User: The site on this RES family NAD+ phosphorylase from Spirosomataceae mixes greasy side chains with charged ones and exposed backbone. How can an antibody Fv cover the nonpolar parts while satisfying the polar groups it takes out of water?

Target: MLLYRIADNRFAGDLSGTGGLFVSGRWHRQGTRIVYLASSVPLAMLEVLVHTPRRPEGRSLVTVELPDSASVLTVNPDALPKNWRSFPYIDELADMTEQWIAEGKTWLFKIPSAPCPTEFNYLLNPLHQEHSTLRIVSIDPYSFDERLK

Starting Fv: VH: DVQLQESGPSLVKPSQTLSLTCSVTGDSVKKGSWSWIRKFPGNRLEYMGYVAKYGLFLYNPSLKSRISITRDTSKNQYYLDLNSVTTEDTATYYCANSTDLYWGQGTLVTVSA VL: DIVLTQSPATLSVTPGNSVSLSCRASQSVKKDLHWYQQKSHESPRLLIKYADESVSGIPSRFSGSGSGTDFTLSINSVETEDFGMYFCQQDYSSIETFGGGTKLEIK

Modelled complex:
Amino acid sequence: MLLYRIADNRFAGDLSGTGGLFVSGRWHRQGTRIVYLASSVPLAMLEVLVHTPRRPEGRSLVTVELPDSASVLTVNPDALPKNWRSFPYIDELADMTEQWIAEGKTWLFKIPSAPCPTEFNYLLNPLHQEHSTLRIVSIDPYSFDERLK
Amino acid sequence: DVQLQESGPSLVKPSQTLSLTCSVTGDSVKKGSWSWIRKFPGNRLEYMGYVAKYGLFLYNPSLKSRISITRDTSKNQYYLDLNSVTTEDTATYYCANSTDLYWGQGTLVTVSA
Amino acid sequence: DIVLTQSPATLSVTPGNSVSLSCRASQSVKKDLHWYQQKSHESPRLLIKYADESVSGIPSRFSGSGSGTDFTLSINSVETEDFGMYFCQQDYSSIETFGGGTKLEIK
Repeated sequence: MLLYRIADNRFAGDLSGTGGLFVSGRWHRQGTRIVYLASSVPLAMLEVLVHTPRRPEGRSLVTVELPDSASVLTVNPDALPKNWRSFPYIDELADMTEQWIAEGKTWLFKIPSAPCPTEFNYLLNPLHQEHSTLRIVSIDPYSFDERLK
Repeated sequence: DVQLQESGPSLVKPSQTLSLTCSVTGDSVKKGSWSWIRKFPGNRLEYMGYVAKYGLFLYNPSLKSRISITRDTSKNQYYLDLNSVTTEDTATYYCANSTDLYWGQGTLVTVSA
Repeated sequence: DIVLTQSPATLSVTPGNSVSLSCRASQSVKKDLHWYQQKSHESPRLLIKYADESVSGIPSRFSGSGSGTDFTLSINSVETEDFGMYFCQQDYSSIETFGGGTKLEIK
């Protein structure tokens, strides 16, 4: 299956999850090696746009391929707290992610997208043994349409 | 004193949905991991999947989109739904706790026209 | 999937003798391997957890050893109540798998 990320040109090829060591996100606390990927290019665009005050520049579209047999733990959106999409982020989402990492049994954690909750993003545990099966298909320069910001 | 008890039909027709209930006493389905496992004729065991804390779930890819495992924490029960069954789904079905390694007694489900 | 291969398929033994049952994994499961006994029409009975950890209520004649890919269940001085099926289970991977079993029968 194909997954996507739009990333700063300087870090586009880095799928080690090192960025999670220095910054937190909705699903992780600072100090967590983790990779966020979107199920589609439009979803990857939306995830970038909601976090930037102006049209992003200096970005690359990273396309990766995972085996169809990739191990996946899935979040049921209906089981989440009703405020899971709020900002500031609620602690329970990071708690779920930490439990998934501590158990270490799946490579992927399939989560709903906060800006588009009918769509899914994937967290990858870069320390899981299946991570060596990840293949970068392409890294292409990416520019946002000027009407978007 | 943990007990897991499977219940449901013993005979299901092909193309129908197989639905089983596991009733849990002496433990809570709110925590831990709660699995379904089946034993085919010939003694081969297959892990079907689980539901766990936070409602997290994982299914064996061999069952594709046919399987659903859910829980009702108010009844202290969890469930198996297996859609579009064939005679190859004839097996003894067990509920099990994957954390503490407890199994139910199993229930034989025969899929036959 | 991690394949668990049990040998022998059948083991005939005279009560009082000691036996060893083998379970080999296709890749390392570290110590995340469990041993069960199952008699006809009964639920599986956990004998050994995490390769070598004892389980409360299980006779001390049952012991386990191994790590990684090669695991052994030992039964010292087999008793008549010990005849039945024995299988191993790994829960190291997300999709748990089971051995094909060893039937322990009276010689």

Advisor: Every structure and effect described here rests on a computed prediction of the interface, not on measurement. Binder residues are labelled HC or LC for heavy or light chain, and numbering is sequential along each chain.

Initially, HC Tyr50, Tyr54, Leu56 and Phe57 in CDR-H2 cover the area around target Leu73 and Met96, while CDR-L3 meets target Lys105.

User: Does LC Asp91Pro + Ser94Ile damage binding?

Advisor: It does; predicted binding suffers badly. LC Asp91 has a backbone hydrogen bond with target Lys105, and LC Ser94 rests against that lysine. The variant cannot be placed reliably. Proline may distort the loop, but either change could be responsible.

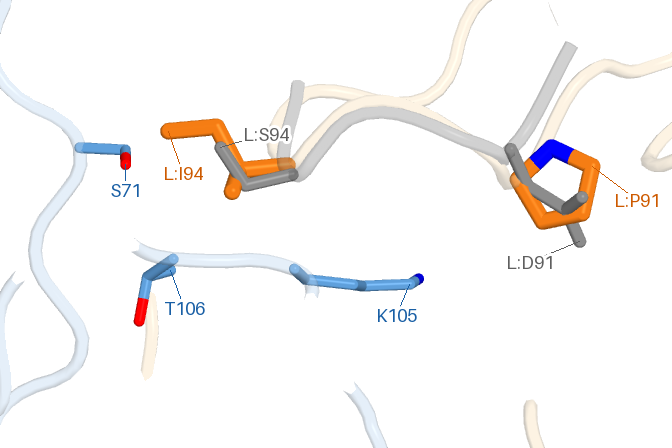
LC Asp91Pro + Ser94Ile near target Ser71, Lys105 and Thr106, with old side chains gray, new ones orange and target residues blue. Dashes in these pictures mark polar contacts in a single prediction; the text counts only contacts that most of the models share.

User: Is HC Phe57Arg affinity-enhancing, affinity-reducing or neutral?

Advisor: Strongly affinity-reducing, by prediction. HC Phe57 pairs its backbone with target Thr74 and lies against Thr74 and Asn76. Arginine yields no dependable pose, suggesting that a flexible, charged chain cannot replace the ring's packing.

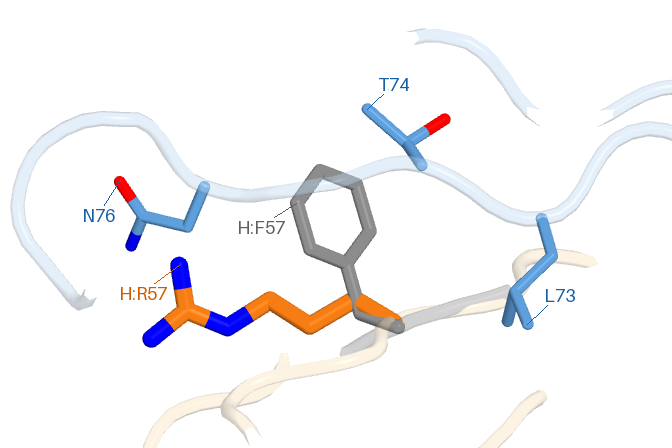
HC Phe57Arg, laid onto the earlier pose, beside target Leu73, Thr74 and Asn76.

User: Would swapping the running best for HC Phe57Ser improve it?

Advisor: No, it is a large predicted setback, with no convincing complex. Serine has the backbone atoms to bond with target Thr74, so the missing side-chain surface probably matters.

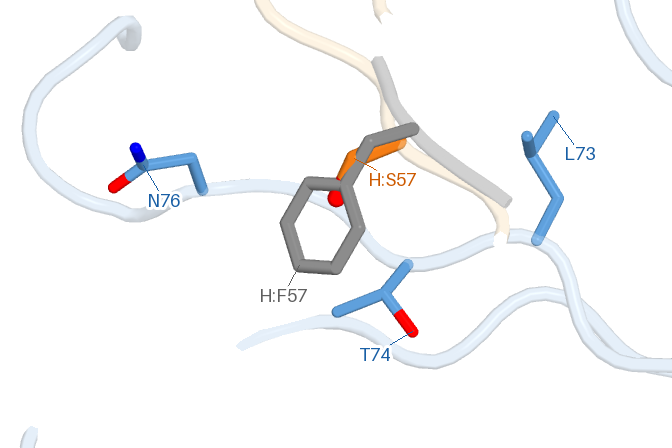
HC Phe57Ser beside target Leu73, Thr74 and Asn76.

User: Does HC Tyr54Ile weaken or strengthen the grip?

Advisor: It greatly weakens the modelled grip. HC Tyr54 lies on target Glu92 and Met96, along a helix. The variant's placement is uncertain; branched isoleucine may cover that surface less well than a broad ring.

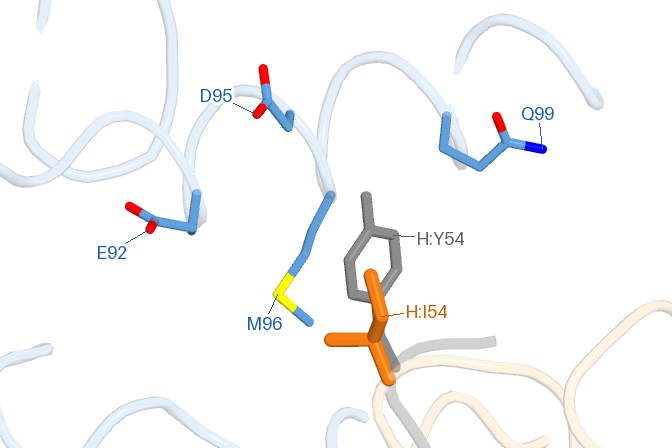
HC Tyr54Ile beside target Glu92, Asp95, Met96 and Gln99.

User: Assess whether HC Phe57Tyr + LC Ser94Phe damages binding.

Advisor: It does; predicted binding suffers. The original residues touch target Thr74, Asn76 and Lys105, but their replacements have no trustworthy pose. This round cannot separate the added hydroxyl from the extra CDR-L3 bulk.

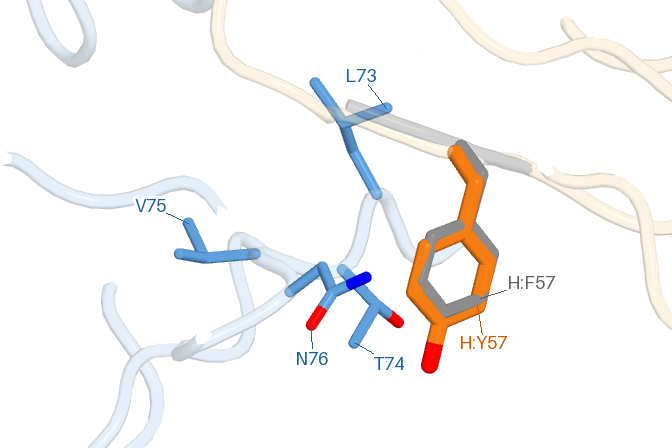
HC Phe57Tyr beside target Leu73, Thr74, Val75 and Asn76.

User: How would you classify HC Lys53Ser + Tyr54His?

Advisor: As sharply reducing predicted affinity. HC Lys53 only grazes target Gln99, whereas HC Tyr54 covers target Glu92 and Met96. The smaller, more polar histidine is a plausible cause, though no reliable structure confirms it.

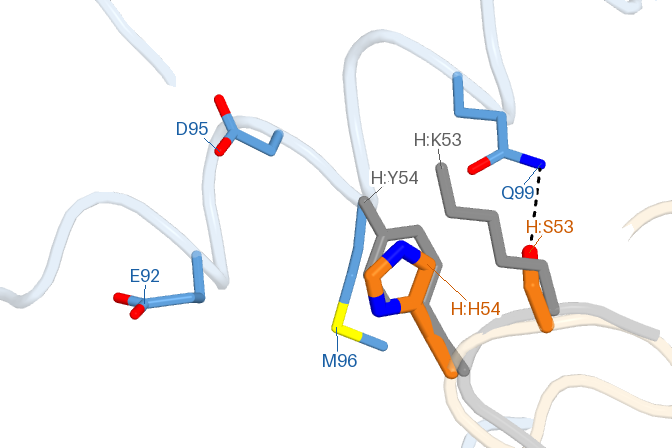
HC Lys53Ser + Tyr54His near target Glu92, Asp95, Met96 and Gln99.

User: Would HC Tyr54Trp + Phe57Tyr improve on the running best?

Advisor: Yes, it is a predicted improvement, and both changes carry forward. HC Trp54 still covers target Glu92 and Met96, extends to Asp95 and Gln99, and hydrogen-bonds to Glu92. HC Tyr57 keeps phenylalanine's contacts. The indole's larger face and NH donor plausibly explain the gain, although the two changes are not separated.

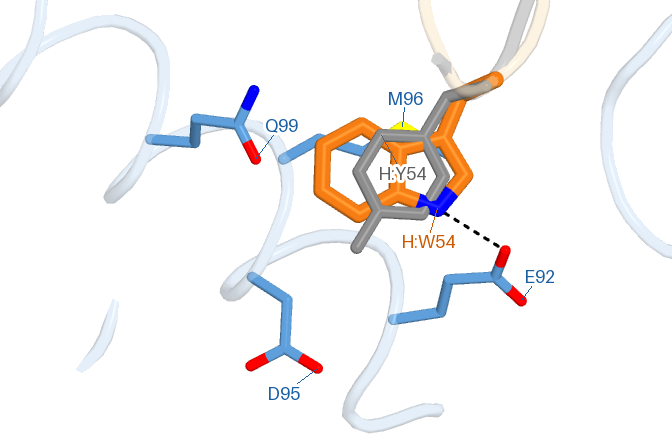
HC Tyr54Trp beside target Glu92, Asp95, Met96 and Gln99.

User: Does LC Asp91Ser loosen or tighten the grip?

Advisor: Neither; the predicted grip is essentially unchanged, and LC Asp91 stays. Both residues make the backbone hydrogen bond with target Lys105, so the carboxylate appears dispensable here.

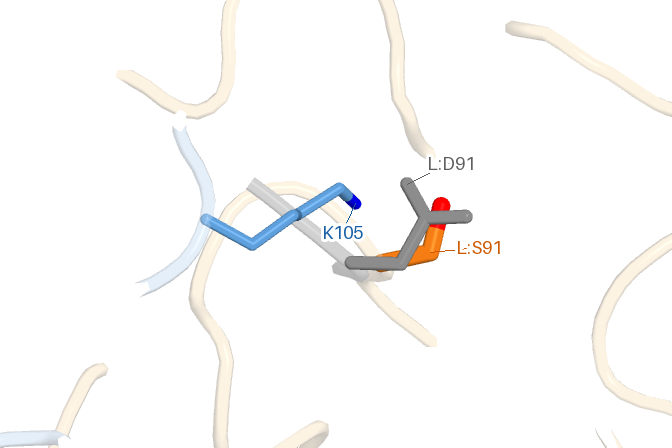
LC Asp91Ser beside target Lys105.

User: Does HC Tyr50Trp harm binding?

Advisor: It does; computed binding suffers severely. HC Tyr50 sits against target Leu73, and tryptophan leaves the complex unresolved. The larger ring may not fit this space.

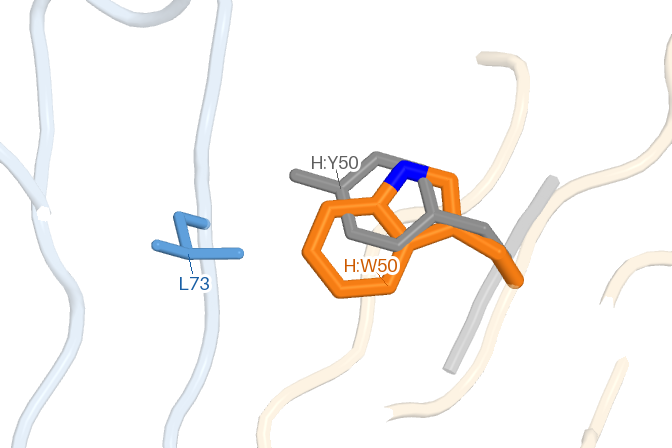
HC Tyr50Trp beside target Leu73.

User: Classify LC Ser93Leu: enhancing, reducing or neutral?

Advisor: Affinity-enhancing in the prediction, so it joins the running best. LC Ser93 has no consistent contact, while leucine reaches target Lys105, His128 and Gln129. LC Gln27 also gains a hydrogen bond to target Gln129, and LC Ser94 pairs backbones with target Lys105. The added nonpolar bulk may help seat the loop.

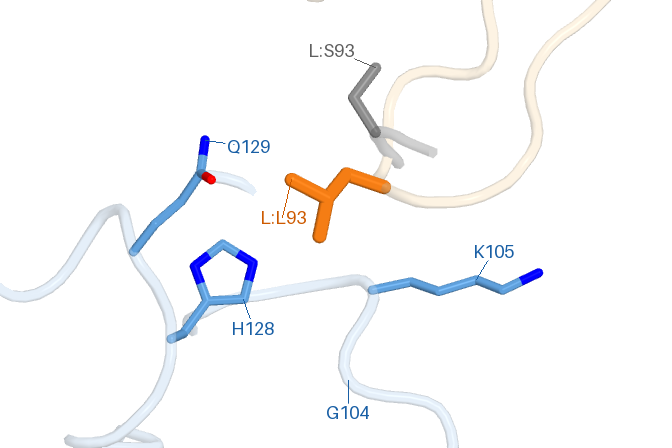
LC Ser93Leu near target Gly104, Lys105, His128 and Gln129.

User: Would adopting HC Leu58Tyr + LC Glu96Asp be an improvement?

Advisor: Yes, predicted binding improves, and both are kept. HC Leu58 merely brushes target Val72, Leu73 and Thr106; tyrosine settles against Ser71 and Thr106. LC Glu96 has no steady partner, whereas the shorter aspartate forms a salt bridge with target Lys105. Better packing, better charge placement or both could contribute.

Elsewhere, HC Ser33 gains a hydrogen bond to target Glu103, HC Tyr50 meets target Lys105, and LC Ile2 meets target Gln129. In exchange, HC Tyr57 leaves target Asn76, and LC Asp91 and Leu93 give up their bond and packing with target Lys105.

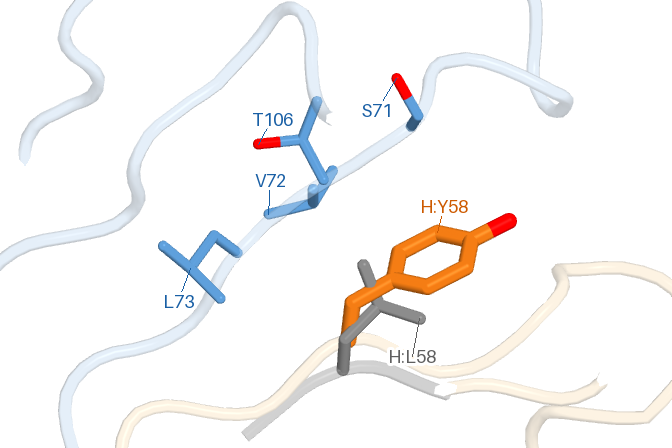
HC Leu58Tyr beside target Ser71, Val72, Leu73 and Thr106.

User: Does HC Ser33Tyr + Tyr57Asp weaken or strengthen the hold?

Advisor: It weakens the predicted hold greatly. The old residues hydrogen-bond to target Glu103 and Thr74 respectively; the variant has no credible placement. Crowding in CDR-H1 and loss of the HC Tyr57 ring are both possible causes.

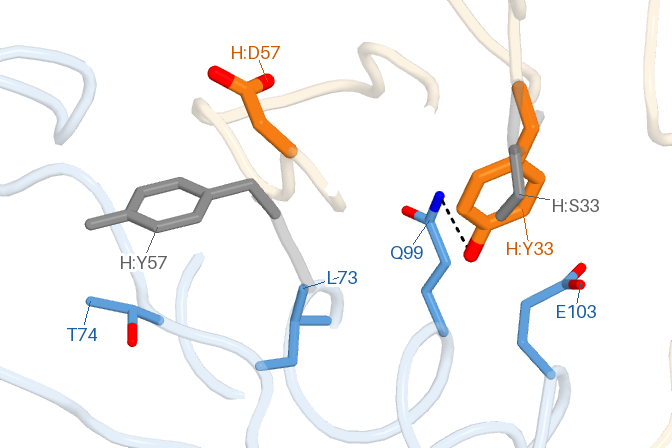
HC Ser33Tyr + Tyr57Asp near target Leu73, Thr74, Gln99 and Glu103.

User: Assess whether HC Gly55Phe + LC Asp96Gln hurts binding.

Advisor: It does; predicted binding falls steeply, and the pose is uncertain. HC Gly55 hardly meets target Thr74, but glycine may permit a turn that phenylalanine resists. Neutral glutamine also cannot keep the salt bridge to target Lys105. Either could explain the loss.

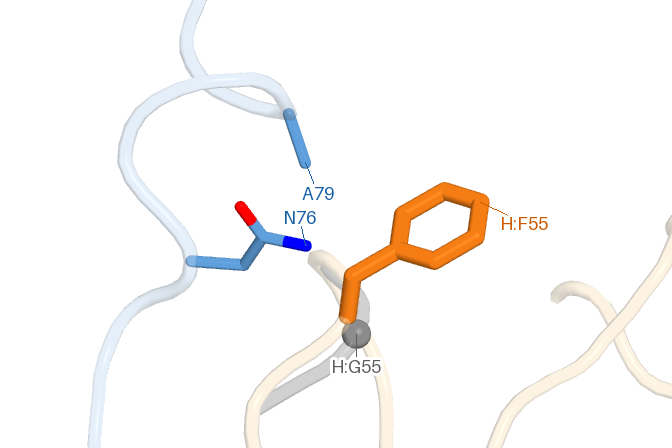
HC Gly55Phe near target Asn76 and Ala79.

User: Which class does HC Ser33Trp + LC Tyr92Leu fall into?

Advisor: Strongly affinity-reducing, as modelled. HC Trp33 retains a hydrogen bond to target Glu103 and adds packing against Glu103 and Lys105. However, LC Leu92 only skims target Gln129, where tyrosine rests firmly. LC Ser28 and Leu93 lose backbone hydrogen bonds with that glutamine, and LC Leu93 leaves target Leu127. These losses may outweigh the new packing.

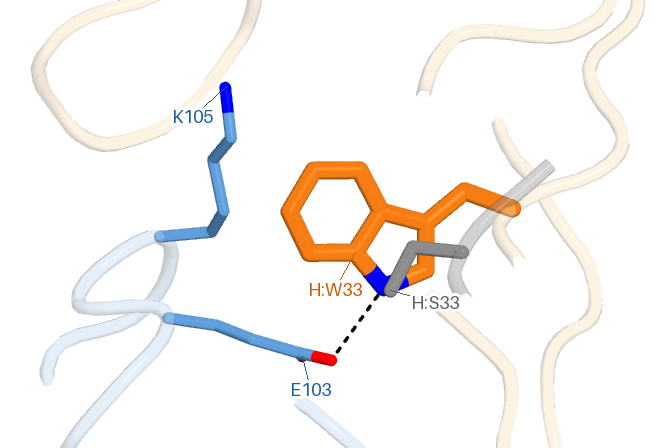
HC Ser33Trp beside target Glu103 and Lys105.

User: Would switching to HC Tyr57Val improve the running best?

Advisor: No, it is a major predicted setback. Valine loses the packing and backbone pairing with target Thr74 and scarcely reaches Leu73. HC Tyr50, Leu56 and Tyr58 lose target Leu73, Val75 and Ser71 respectively, while new contacts form at Glu103 and Lys105. The ring seems to hold CDR-H2 along the target strand.

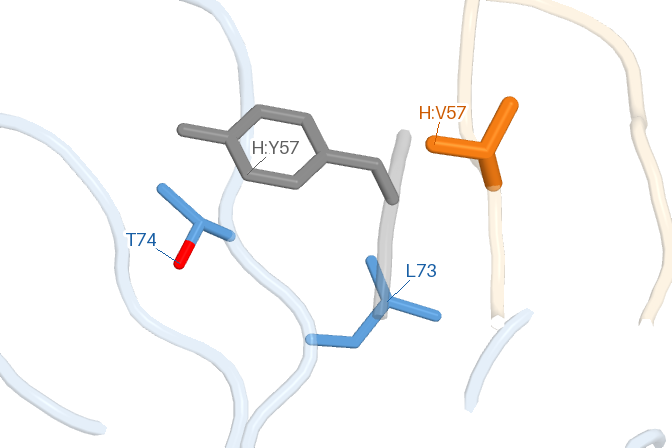
HC Tyr57Val beside target Leu73 and Thr74.

User: Is the grip weaker or stronger with HC Trp54Tyr + Tyr58Val?

Advisor: Much weaker, by prediction. HC Tyr54 keeps only target Met96, losing the Glu92 hydrogen bond and the wider helix coverage. HC Val58 trades target Ser71 and Thr106 for Leu73, and HC Ser33 loses its bond to target Glu103. New CDR-L3 contacts apparently cannot compensate for the two smaller side chains.

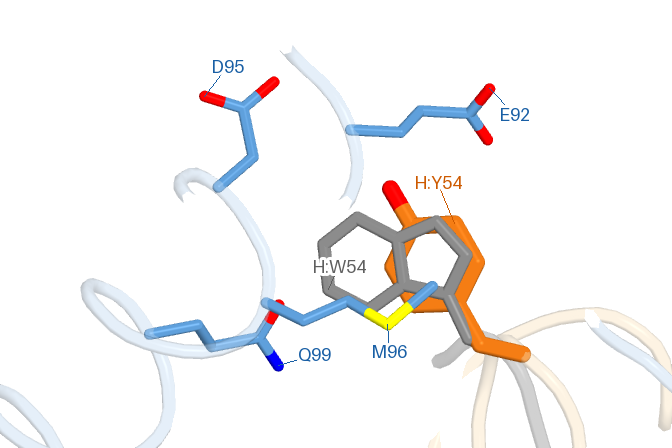
HC Trp54Tyr beside target Glu92, Asp95, Met96 and Gln99.

User: Does HC Ser33Glu + LC Asp91Thr damage binding?

Advisor: It does; expected binding suffers heavily. HC Glu33 gains a salt bridge with target Lys105, but puts a negative charge beside target Glu103, serine's hydrogen-bond partner. LC Thr91 turns a marginal contact with target Lys105 into a backbone hydrogen bond. Among other shifts, HC Trp54 loses target Asp95. Repulsion is a likely cause, though not an isolated one.

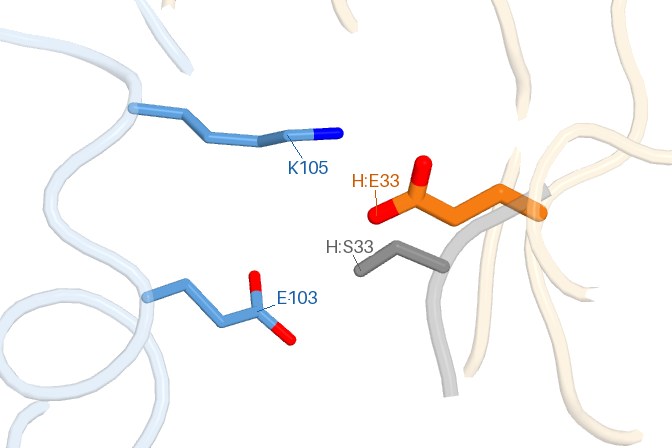
HC Ser33Glu beside target Glu103 and Lys105.

User: Which design is best overall?

Advisor: The one carrying HC Tyr54Trp + Phe57Tyr + Leu58Tyr and LC Ser93Leu + Glu96Asp. Its predicted binding is far better than the start's, and its interface is modelled with confidence.

Final Fv: VH: DVQLQESGPSLVKPSQTLSLTCSVTGDSVKKGSWSWIRKFPGNRLEYMGYVAKWGLYYYNPSLKSRISITRDTSKNQYYLDLNSVTTEDTATYYCANSTDLYWGQGTLVTVSA VL: DIVLTQSPATLSVTPGNSVSLSCRASQSVKKDLHWYQQKSHESPRLLIKYADESVSGIPSRFSGSGSGTDFTLSINSVETEDFGMYFCQQDYLSIDTFGGGTKLEIK

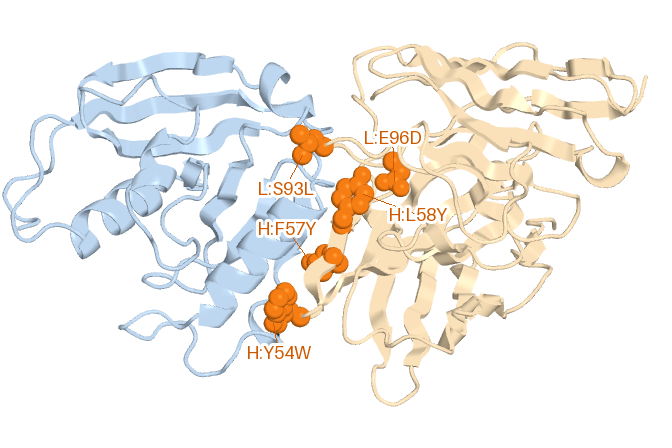
The final complex, with the target pale blue, the binder pale orange and side chains that differ from the start as orange spheres.

User: What does this target want from a binder?

Advisor: The predictions favor an aromatic CDR-H2. HC Trp54 spans the target helix and bonds to Glu92, a ring at HC 57 accompanies backbone pairing with target Thr74, and HC Tyr58 covers target Ser71 and Thr106. HC Tyr50 and Leu56 shield the nonpolar patch around target Leu73.

They also favor a nonpolar LC Leu93 against target Leu127, with CDR-L3 making backbone hydrogen bonds to target Gly104, Lys105, His128 and Gln129, and LC Tyr92 lying on that glutamine. Short polar partners suit the charges: HC Ser33 for target Glu103 and LC Asp96 for target Lys105.

They disfavor losing the ring at HC 54 or 57, and tryptophan at HC 50. On the weaker evidence of paired changes, they also argue against bulk or negative charge at HC 33, large hydrophobic residues at LC 94, and replacing HC Gly55, LC Tyr92 or LC Asp96.